The target is keratin-associated protein 16-1-like isoform X1, from Galleria mellonella.

Target sequence: MLFLFYLLFNFQMFNSGFSQCTSSGEPSCSRDNEVFVNCKVECPDSYCPVDDSRGIIACDPPYPCPPGCVCKYTHRRKSLTDLQCIEPQDCPPVNCTRPNEVWCSCPSPCLAEGCADVNNQPTTCNTLIKPVCNPRCVCMDGYFRDDRDICVPAEDCPDAQT

Starting antibody Fv, numbered sequentially along each chain: VH: EVQLQQSGAELVRPGASVKLSCTTSGFTFTIYFIHWVKQRPEQGLEWIGRLKLRDNTRKYDPKFQGKATITVDTSSNTAYLHLSSLTSEDTAVYYCDGDNGLMDEDYWGPGTSVTVSS VL: DIVMTQSPSSLTVTTGEKVTMTCKSSQSLLLKEKKVNYLTWYQQKPGQSPKLLIYWASNRHSGVPDRFTGSGSGTDFTLSISGVQAEDLAVYYCQNIRYSPDTFGAGTKLELK

The predicted pose of the binder on its target:
Amino acid sequence: MLFLFYLLFNFQMFNSGFSQCTSSGEPSCSRDNEVFVNCKVECPDSYCPVDDSRGIIACDPPYPCPPGCVCKYTHRRKSLTDLQCIEPQDCPPVNCTRPNEVWCSCPSPCLAEGCADVNNQPTTCNTLIKPVCNPRCVCMDGYFRDDRDICVPAEDCPDAQT
Amino acid sequence: EVQLQQSGAELVRPGASVKLSCTTSGFTFTIYFIHWVKQRPEQGLEWIGRLKLRDNTRKYDPKFQGKATITVDTSSNTAYLHLSSLTSEDTAVYYCDGDNGLMDEDYWGPGTSVTVSS
Amino acid sequence: DIVMTQSPSSLTVTTGEKVTMTCKSSQSLLLKEKKVNYLTWYQQKPGQSPKLLIYWASNRHSGVPDRFTGSGSGTDFTLSISGVQAEDLAVYYCQNIRYSPDTFGAGTKLELK
């Protein structure tokens, strides 16, 4: 009787005359922070970074896509073999092998890492929507990415000579 | 471990277009850039351009602007070189080169021969 | 664009000789903080793809024999082979990797007498 009492307390789940939001036989997701979607898309950013984030390919998902379980958009799968949905800031650190990089679990969404941004660094970062963390290796403070995507000091940026 | 495979030889007429492919047979996590390089018969190497896999951005040598276009299909781990308005000057071997982003390691494909003849 | 000038265009040698070839860039390839030169040397044997030989101007790639030595800095670079062997017959290219476009030199062809 406890389950029936719970249903009566949660009137939001059974509005008068509403259609059922779940159907008999609909697959449920077994992991915390998963949701069932009719179009499951698996892209590299659906997972925690693997290795030092080198060579991550942009996602061109197939169409049509199969139904399945995905993490909530605020979560990522921990790895290809550990499918637990975790918050991105909790992703295991990747060893940063590229020069002058450090792991950052939640970089600023306003972070400007390019040599083109040497003189245009924002002093404040205001967004209208709180972004989901994008954990990755970033340039150390005072370093900027050149044409080879290598973190170099401002004096070694291509545009520094002009 | 990382190997690049390239499409077979092409024999085409002037004015046609061709699409060359470069496929990795494994994970691409060790490849940061894919470069395309042209070599005309008995001639040196010419850098055409590159694709950065992380964000799908491209750079080209200005002399190949309008001639060459680099694309990628991430579902098949395949990069493409599109060559348009072919002339006899485009007769060459075209290599793809996957570089690890540190410039201390790279992986060359075997090359694709393109012959443009009337 | 950076112009890469290789010299000489060809060398004819006998096995066991020391050879030296040069590569000059129109701009410095040096990253000053780390003193790293963004110059690559490739070896291309007949009918084969280029093979990475020397990275960062002076570092031998894995499996490259000790007889190959890269040197130089800034705009002037040298590849030397101490005691040339028959398997070293190839065209050698330098490449700028500091600034796009990543231009190659015209190559130096090494031939056996």

All structures here are computed models, so every effect on binding is a prediction rather than a measurement.

The first mutant is light-chain L31M, in CDR-L1, where the leucine rests against target V152 and D156. The mutation is predicted to leave binding about the same, and the starting design remains the incumbent, the best design so far. Methionine touches the same residues, while light-chain Y38 gains a hydrogen bond to target D146. Either nonpolar side chain seems able to cover this patch.

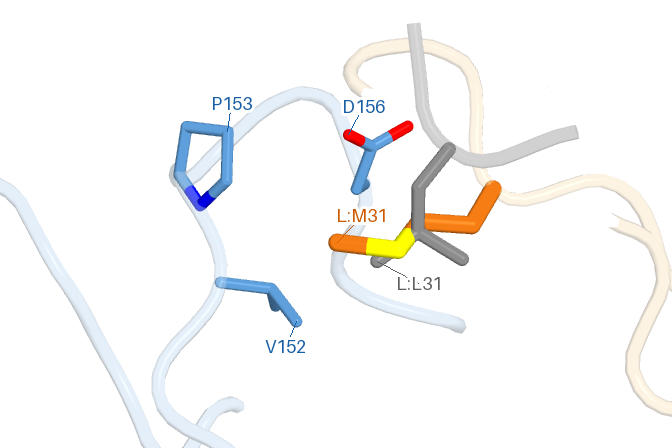
Light-chain L31M beside target V152, P153 and D156, with the old side chain gray, the new one orange and target residues blue. These views use one predicted model apiece and draw its polar contacts as dashes; a bond that most other predictions lack is treated as absent in the text.

Heavy-chain M103W replaces a CDR-H3 methionine that lies against target R148. It is predicted to impair binding severely and is discarded. The complex cannot be modeled reliably, so there are no new contacts to read. A flexible methionine can mold itself around an arginine, and the large, rigid indole may not fit the same space.

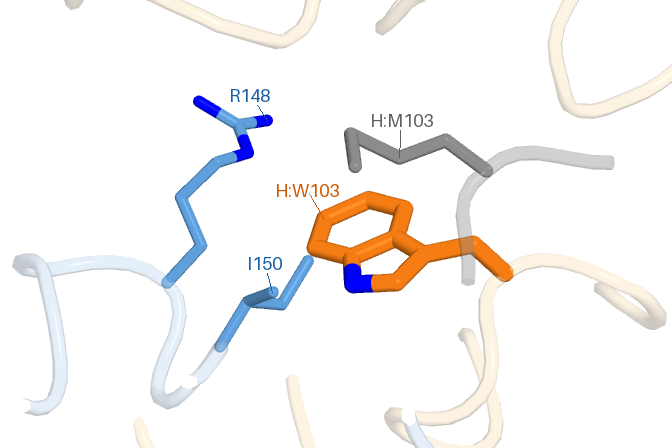
Heavy-chain M103W with target R148 and I150.

In CDR-L3, light-chain S100R changes a serine that only grazes target D147. The result is computed to be highly unfavorable, and the serine stays. No dependable binding geometry emerges. Although an arginine could in principle pair with that aspartate, it also brings bulk and positive charge near target R148, either of which might disrupt the site.

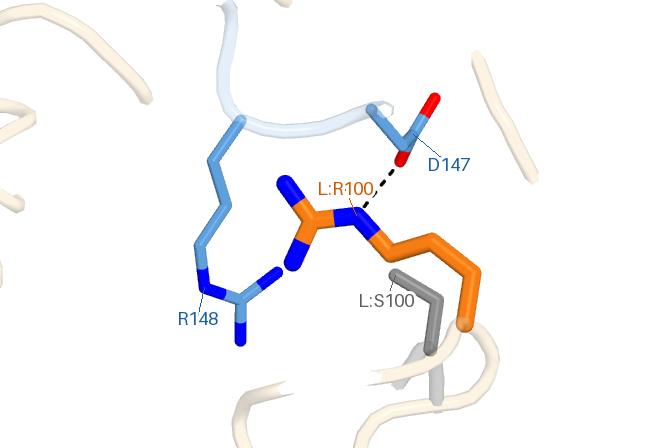
Light-chain S100R with target D147 and R148.

Light-chain Y38F removes the hydroxyl from a CDR-L1 tyrosine in marginal contact with target D146 and I150. This is predicted to weaken binding, so the incumbent stands. The phenylalanine settles against target I150. Elsewhere, heavy-chain T74 loses its hold on target A58, while heavy-chain T28 and light-chain K34 gain hydrogen bonds. The hydroxyl may suit the neighborhood of target D146, but these scattered shifts leave the cause uncertain.

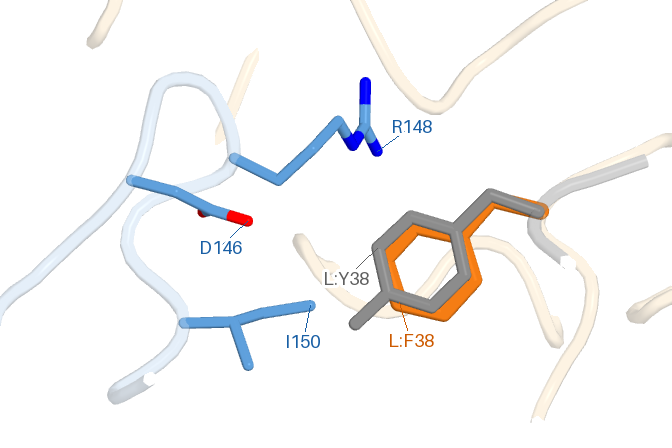
Light-chain Y38F with target D146, R148 and I150.

Heavy-chain D99S alters a CDR-H3 aspartate that forms a salt bridge with target R148. The mutation is predicted to be very damaging and is dropped. The model gives no trustworthy arrangement of the partners. In the incumbent, heavy-chain D99 and light-chain D102 both pair with this arginine, and a neutral serine probably cannot stand in for the carboxylate.

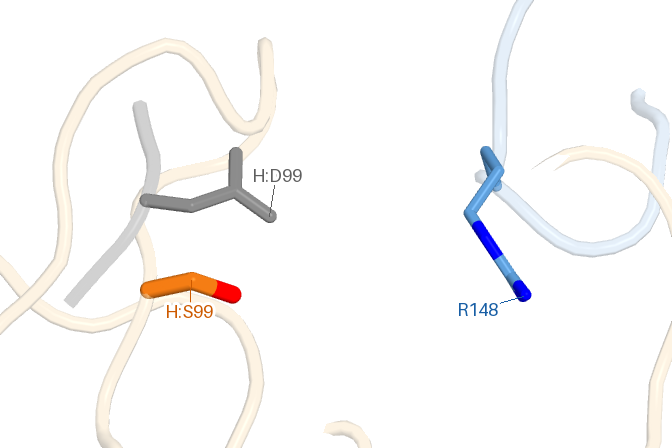
Heavy-chain D99S with target R148.

Light-chain E33K reverses a charge in CDR-L1. The glutamate touches target Y143 and P153, hydrogen-bonds to the former, and bonds through its backbone to target D156. The mutation is predicted to improve binding, and this mutant becomes the incumbent. Lysine gives up target Y143, keeps the backbone bond, lies along target P153 and D156, and forms a salt bridge with target E155. A positive side chain plausibly suits this acidic stretch better, although heavy-chain hydrogen bonds also rearrange.

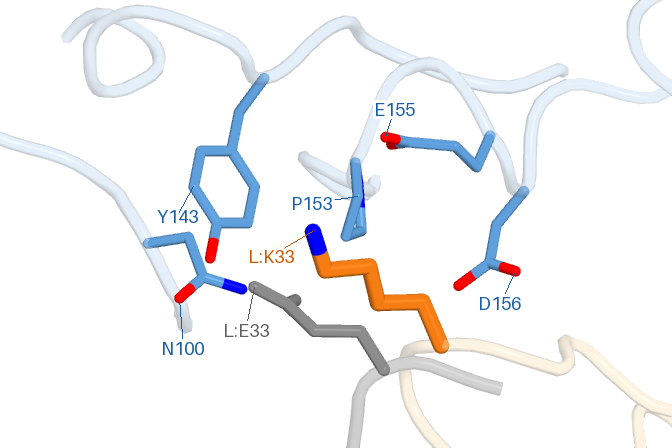
Light-chain E33K with target Y143, P153, E155 and D156.

With E33K carried forward, heavy-chain I31Q replaces a CDR-H1 isoleucine that scarcely reaches target G55. The swap is computed to be neutral and is not adopted. Glutamine is just as peripheral, and only minor packing shifts occur elsewhere. This side chain probably sits too far from the target for its polarity to matter.

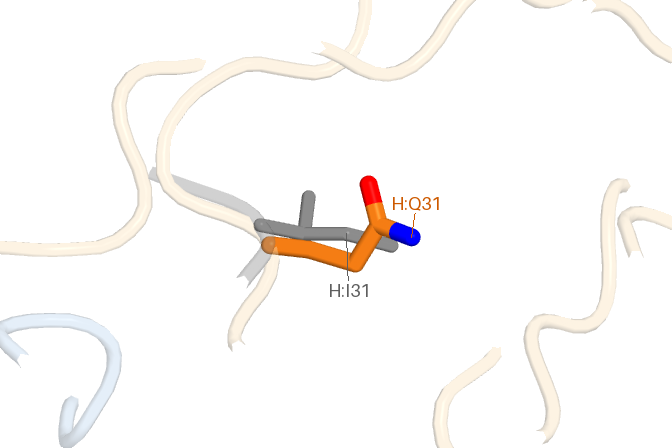
Heavy-chain I31Q, with no target residue near enough to be drawn.

Light-chain L31A shortens the CDR-L1 leucine that meets target V152 and D156. The truncation is predicted to be tolerated, without a gain, so the incumbent keeps its leucine. Alanine still touches target D156 but no longer reaches V152. Since leucine, methionine and alanine fare alike, that particular contact appears to contribute little.

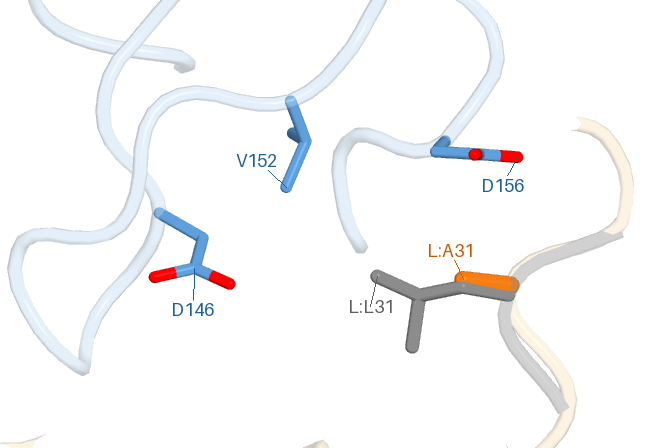
Light-chain L31A with target D146, V152 and D156.

Light-chain K33R exchanges the newly installed lysine, which contacts target P153 and D156 and pairs with target E155. Binding is predicted to weaken, and lysine is retained. Arginine preserves both the salt bridge and the backbone hydrogen bond, so the local contacts do not explain the result. Farther away, CDR-H1 loses some packing and heavy-chain R54 approaches the like-charged target R136. Positive charge alone is apparently not enough at this position.

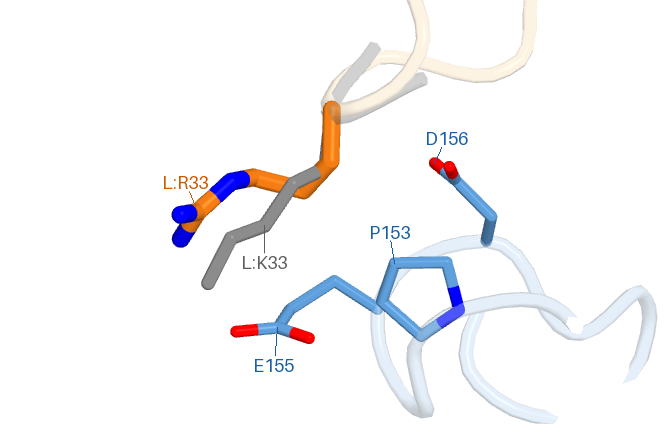
Light-chain K33R with target P153, E155 and D156.

Heavy-chain D99V puts a branched, nonpolar residue in place of the CDR-H3 aspartate paired with target R148. It is computed to be strongly unfavorable and is rejected. As with serine, no credible complex is obtained. A polar and a nonpolar replacement both fare badly, which points to the missing negative charge as the likely common cause.

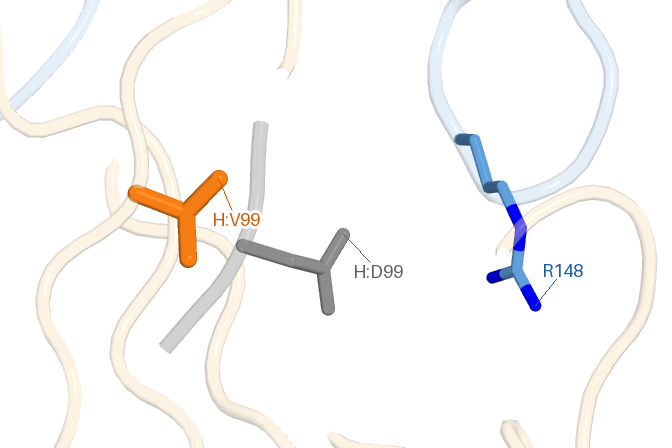
Heavy-chain D99V with target R148.

Heavy-chain L102W enlarges a CDR-H3 leucine that sits against target R98 and I150. Predicted binding is essentially unchanged, and so the leucine stays. Tryptophan keeps both contacts and extends to target P99, but heavy-chain Y32 and N100 lose interactions with target R98. There seems to be room for a large ring here, with gains and losses perhaps canceling.

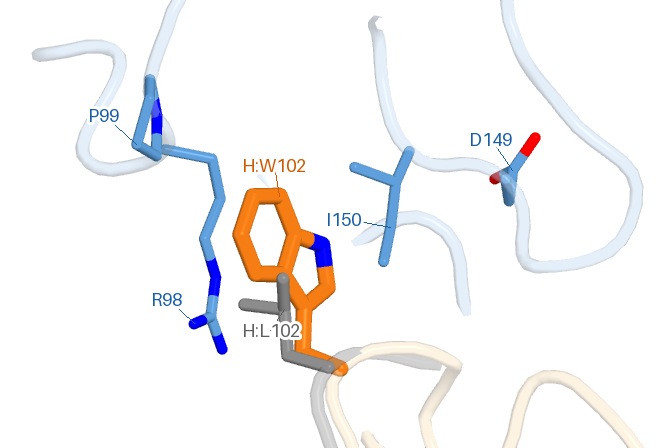
Heavy-chain L102W with target R98, P99, D149 and I150.

Heavy-chain Y32P replaces a CDR-H1 tyrosine that, in the incumbent, touches target R54, G55 and R98 and hydrogen-bonds to the backbone of target R54. This mutation is predicted to impair binding greatly and is set aside. Proline retains only a contact with target R54. The hydrogen bonds from heavy-chain G101 to target R148 and from light-chain Y38 to target D146 also disappear. Proline is probably too short to span the target loops, and it may distort CDR-H1 as well.

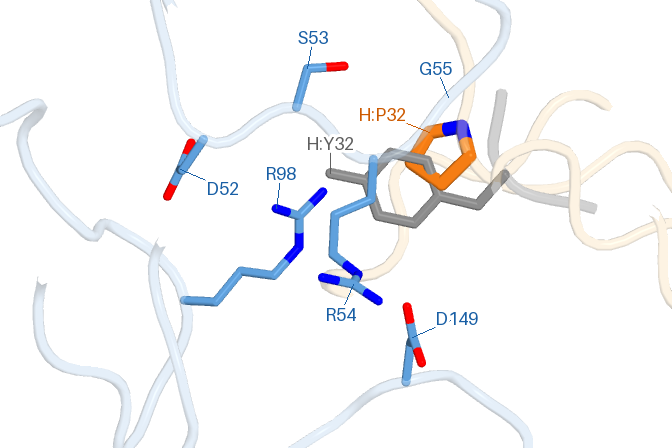
Heavy-chain Y32P with target R54, G55, R98 and D149.

Light-chain Y38F is now made in the E33K background, where the tyrosine hydrogen-bonds to target D146 and presses against both it and target R148. Here the mutation is predicted to be severely damaging, and tyrosine is kept. Phenylalanine trades those interactions for contact with target I150, and heavy-chain Y32 moves its hydrogen bond from target R54 to D149. The penalty is larger than before, plausibly because the hydroxyl now has a definite partner. The cost of a mutation can thus depend on its background.

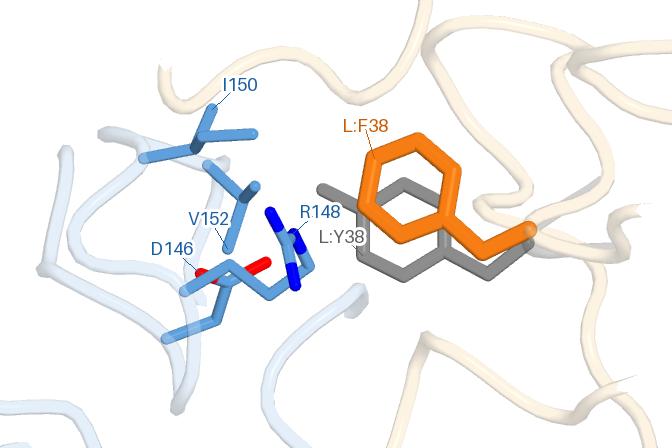
Light-chain Y38F with target D146, R148, I150 and V152.

Light-chain K34M removes the charge from a CDR-L1 residue that lies across target V152 and P153 and bonds through its backbone to target D156. The change is predicted to strengthen binding, making this mutant the incumbent. Methionine maintains all of those contacts. Light-chain W56 also comes against target I150, while heavy-chain T28 and T74 lose touch with target I56. A likely reason for the gain is that a valine and proline surface prefers an uncharged neighbor of similar reach.

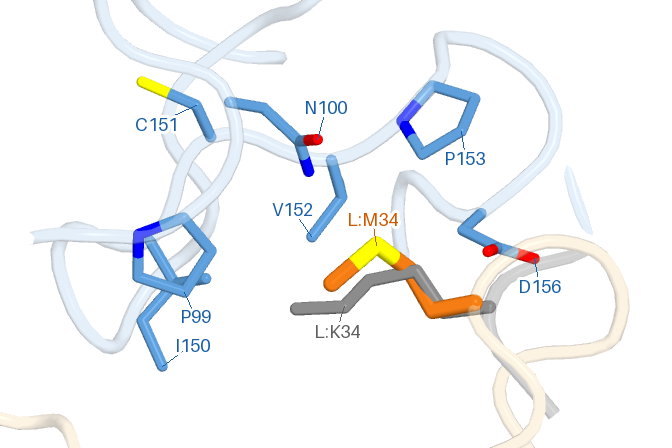
Light-chain K34M with target I150, V152, P153 and D156.

The best design overall is light-chain E33K+K34M. It is predicted to bind far better than the starting design, and its interface is modeled with moderate confidence.

Final sequence: VH: EVQLQQSGAELVRPGASVKLSCTTSGFTFTIYFIHWVKQRPEQGLEWIGRLKLRDNTRKYDPKFQGKATITVDTSSNTAYLHLSSLTSEDTAVYYCDGDNGLMDEDYWGPGTSVTVSS VL: DIVMTQSPSSLTVTTGEKVTMTCKSSQSLLLKKMKVNYLTWYQQKPGQSPKLLIYWASNRHSGVPDRFTGSGSGTDFTLSISGVQAEDLAVYYCQNIRYSPDTFGAGTKLELK

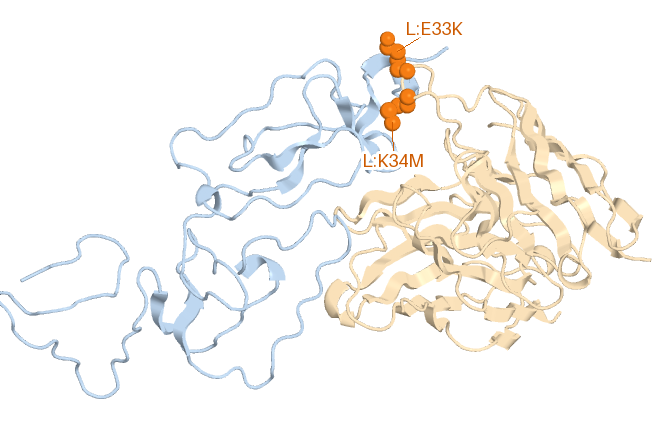
The whole final complex, with the target pale blue, the binder pale orange and the side chains of light-chain E33K+K34M as orange spheres.

The predictions favor a binder that surrounds target R148 and its neighbors. Heavy-chain D99 and light-chain D102 supply carboxylates, heavy-chain M103 supplies flexible packing, and light-chain Y38 offers a hydroxyl to target D146. Heavy-chain K52 and K59 pair with target D149 and D147, though neither they nor light-chain D102 are tested by mutation. Alongside, a tyrosine at heavy-chain position 32 spans target R54, G55 and R98.

Along target V152 to D156, the models favor CDR-L1 backbone hydrogen bonds to target D156, a lysine at light-chain position 33 and a nonpolar methionine at light-chain position 34. The lysine stays beside target E155, although the final model no longer shows their salt bridge. Light-chain position 31 and heavy-chain positions 31 and 102 accept the replacements tried, without predicted benefit.

The predictions argue against neutralizing heavy-chain D99, removing the hydroxyl of light-chain Y38, placing proline at heavy-chain position 32 or tryptophan at heavy-chain position 103, and putting arginine at light-chain position 33 or 100.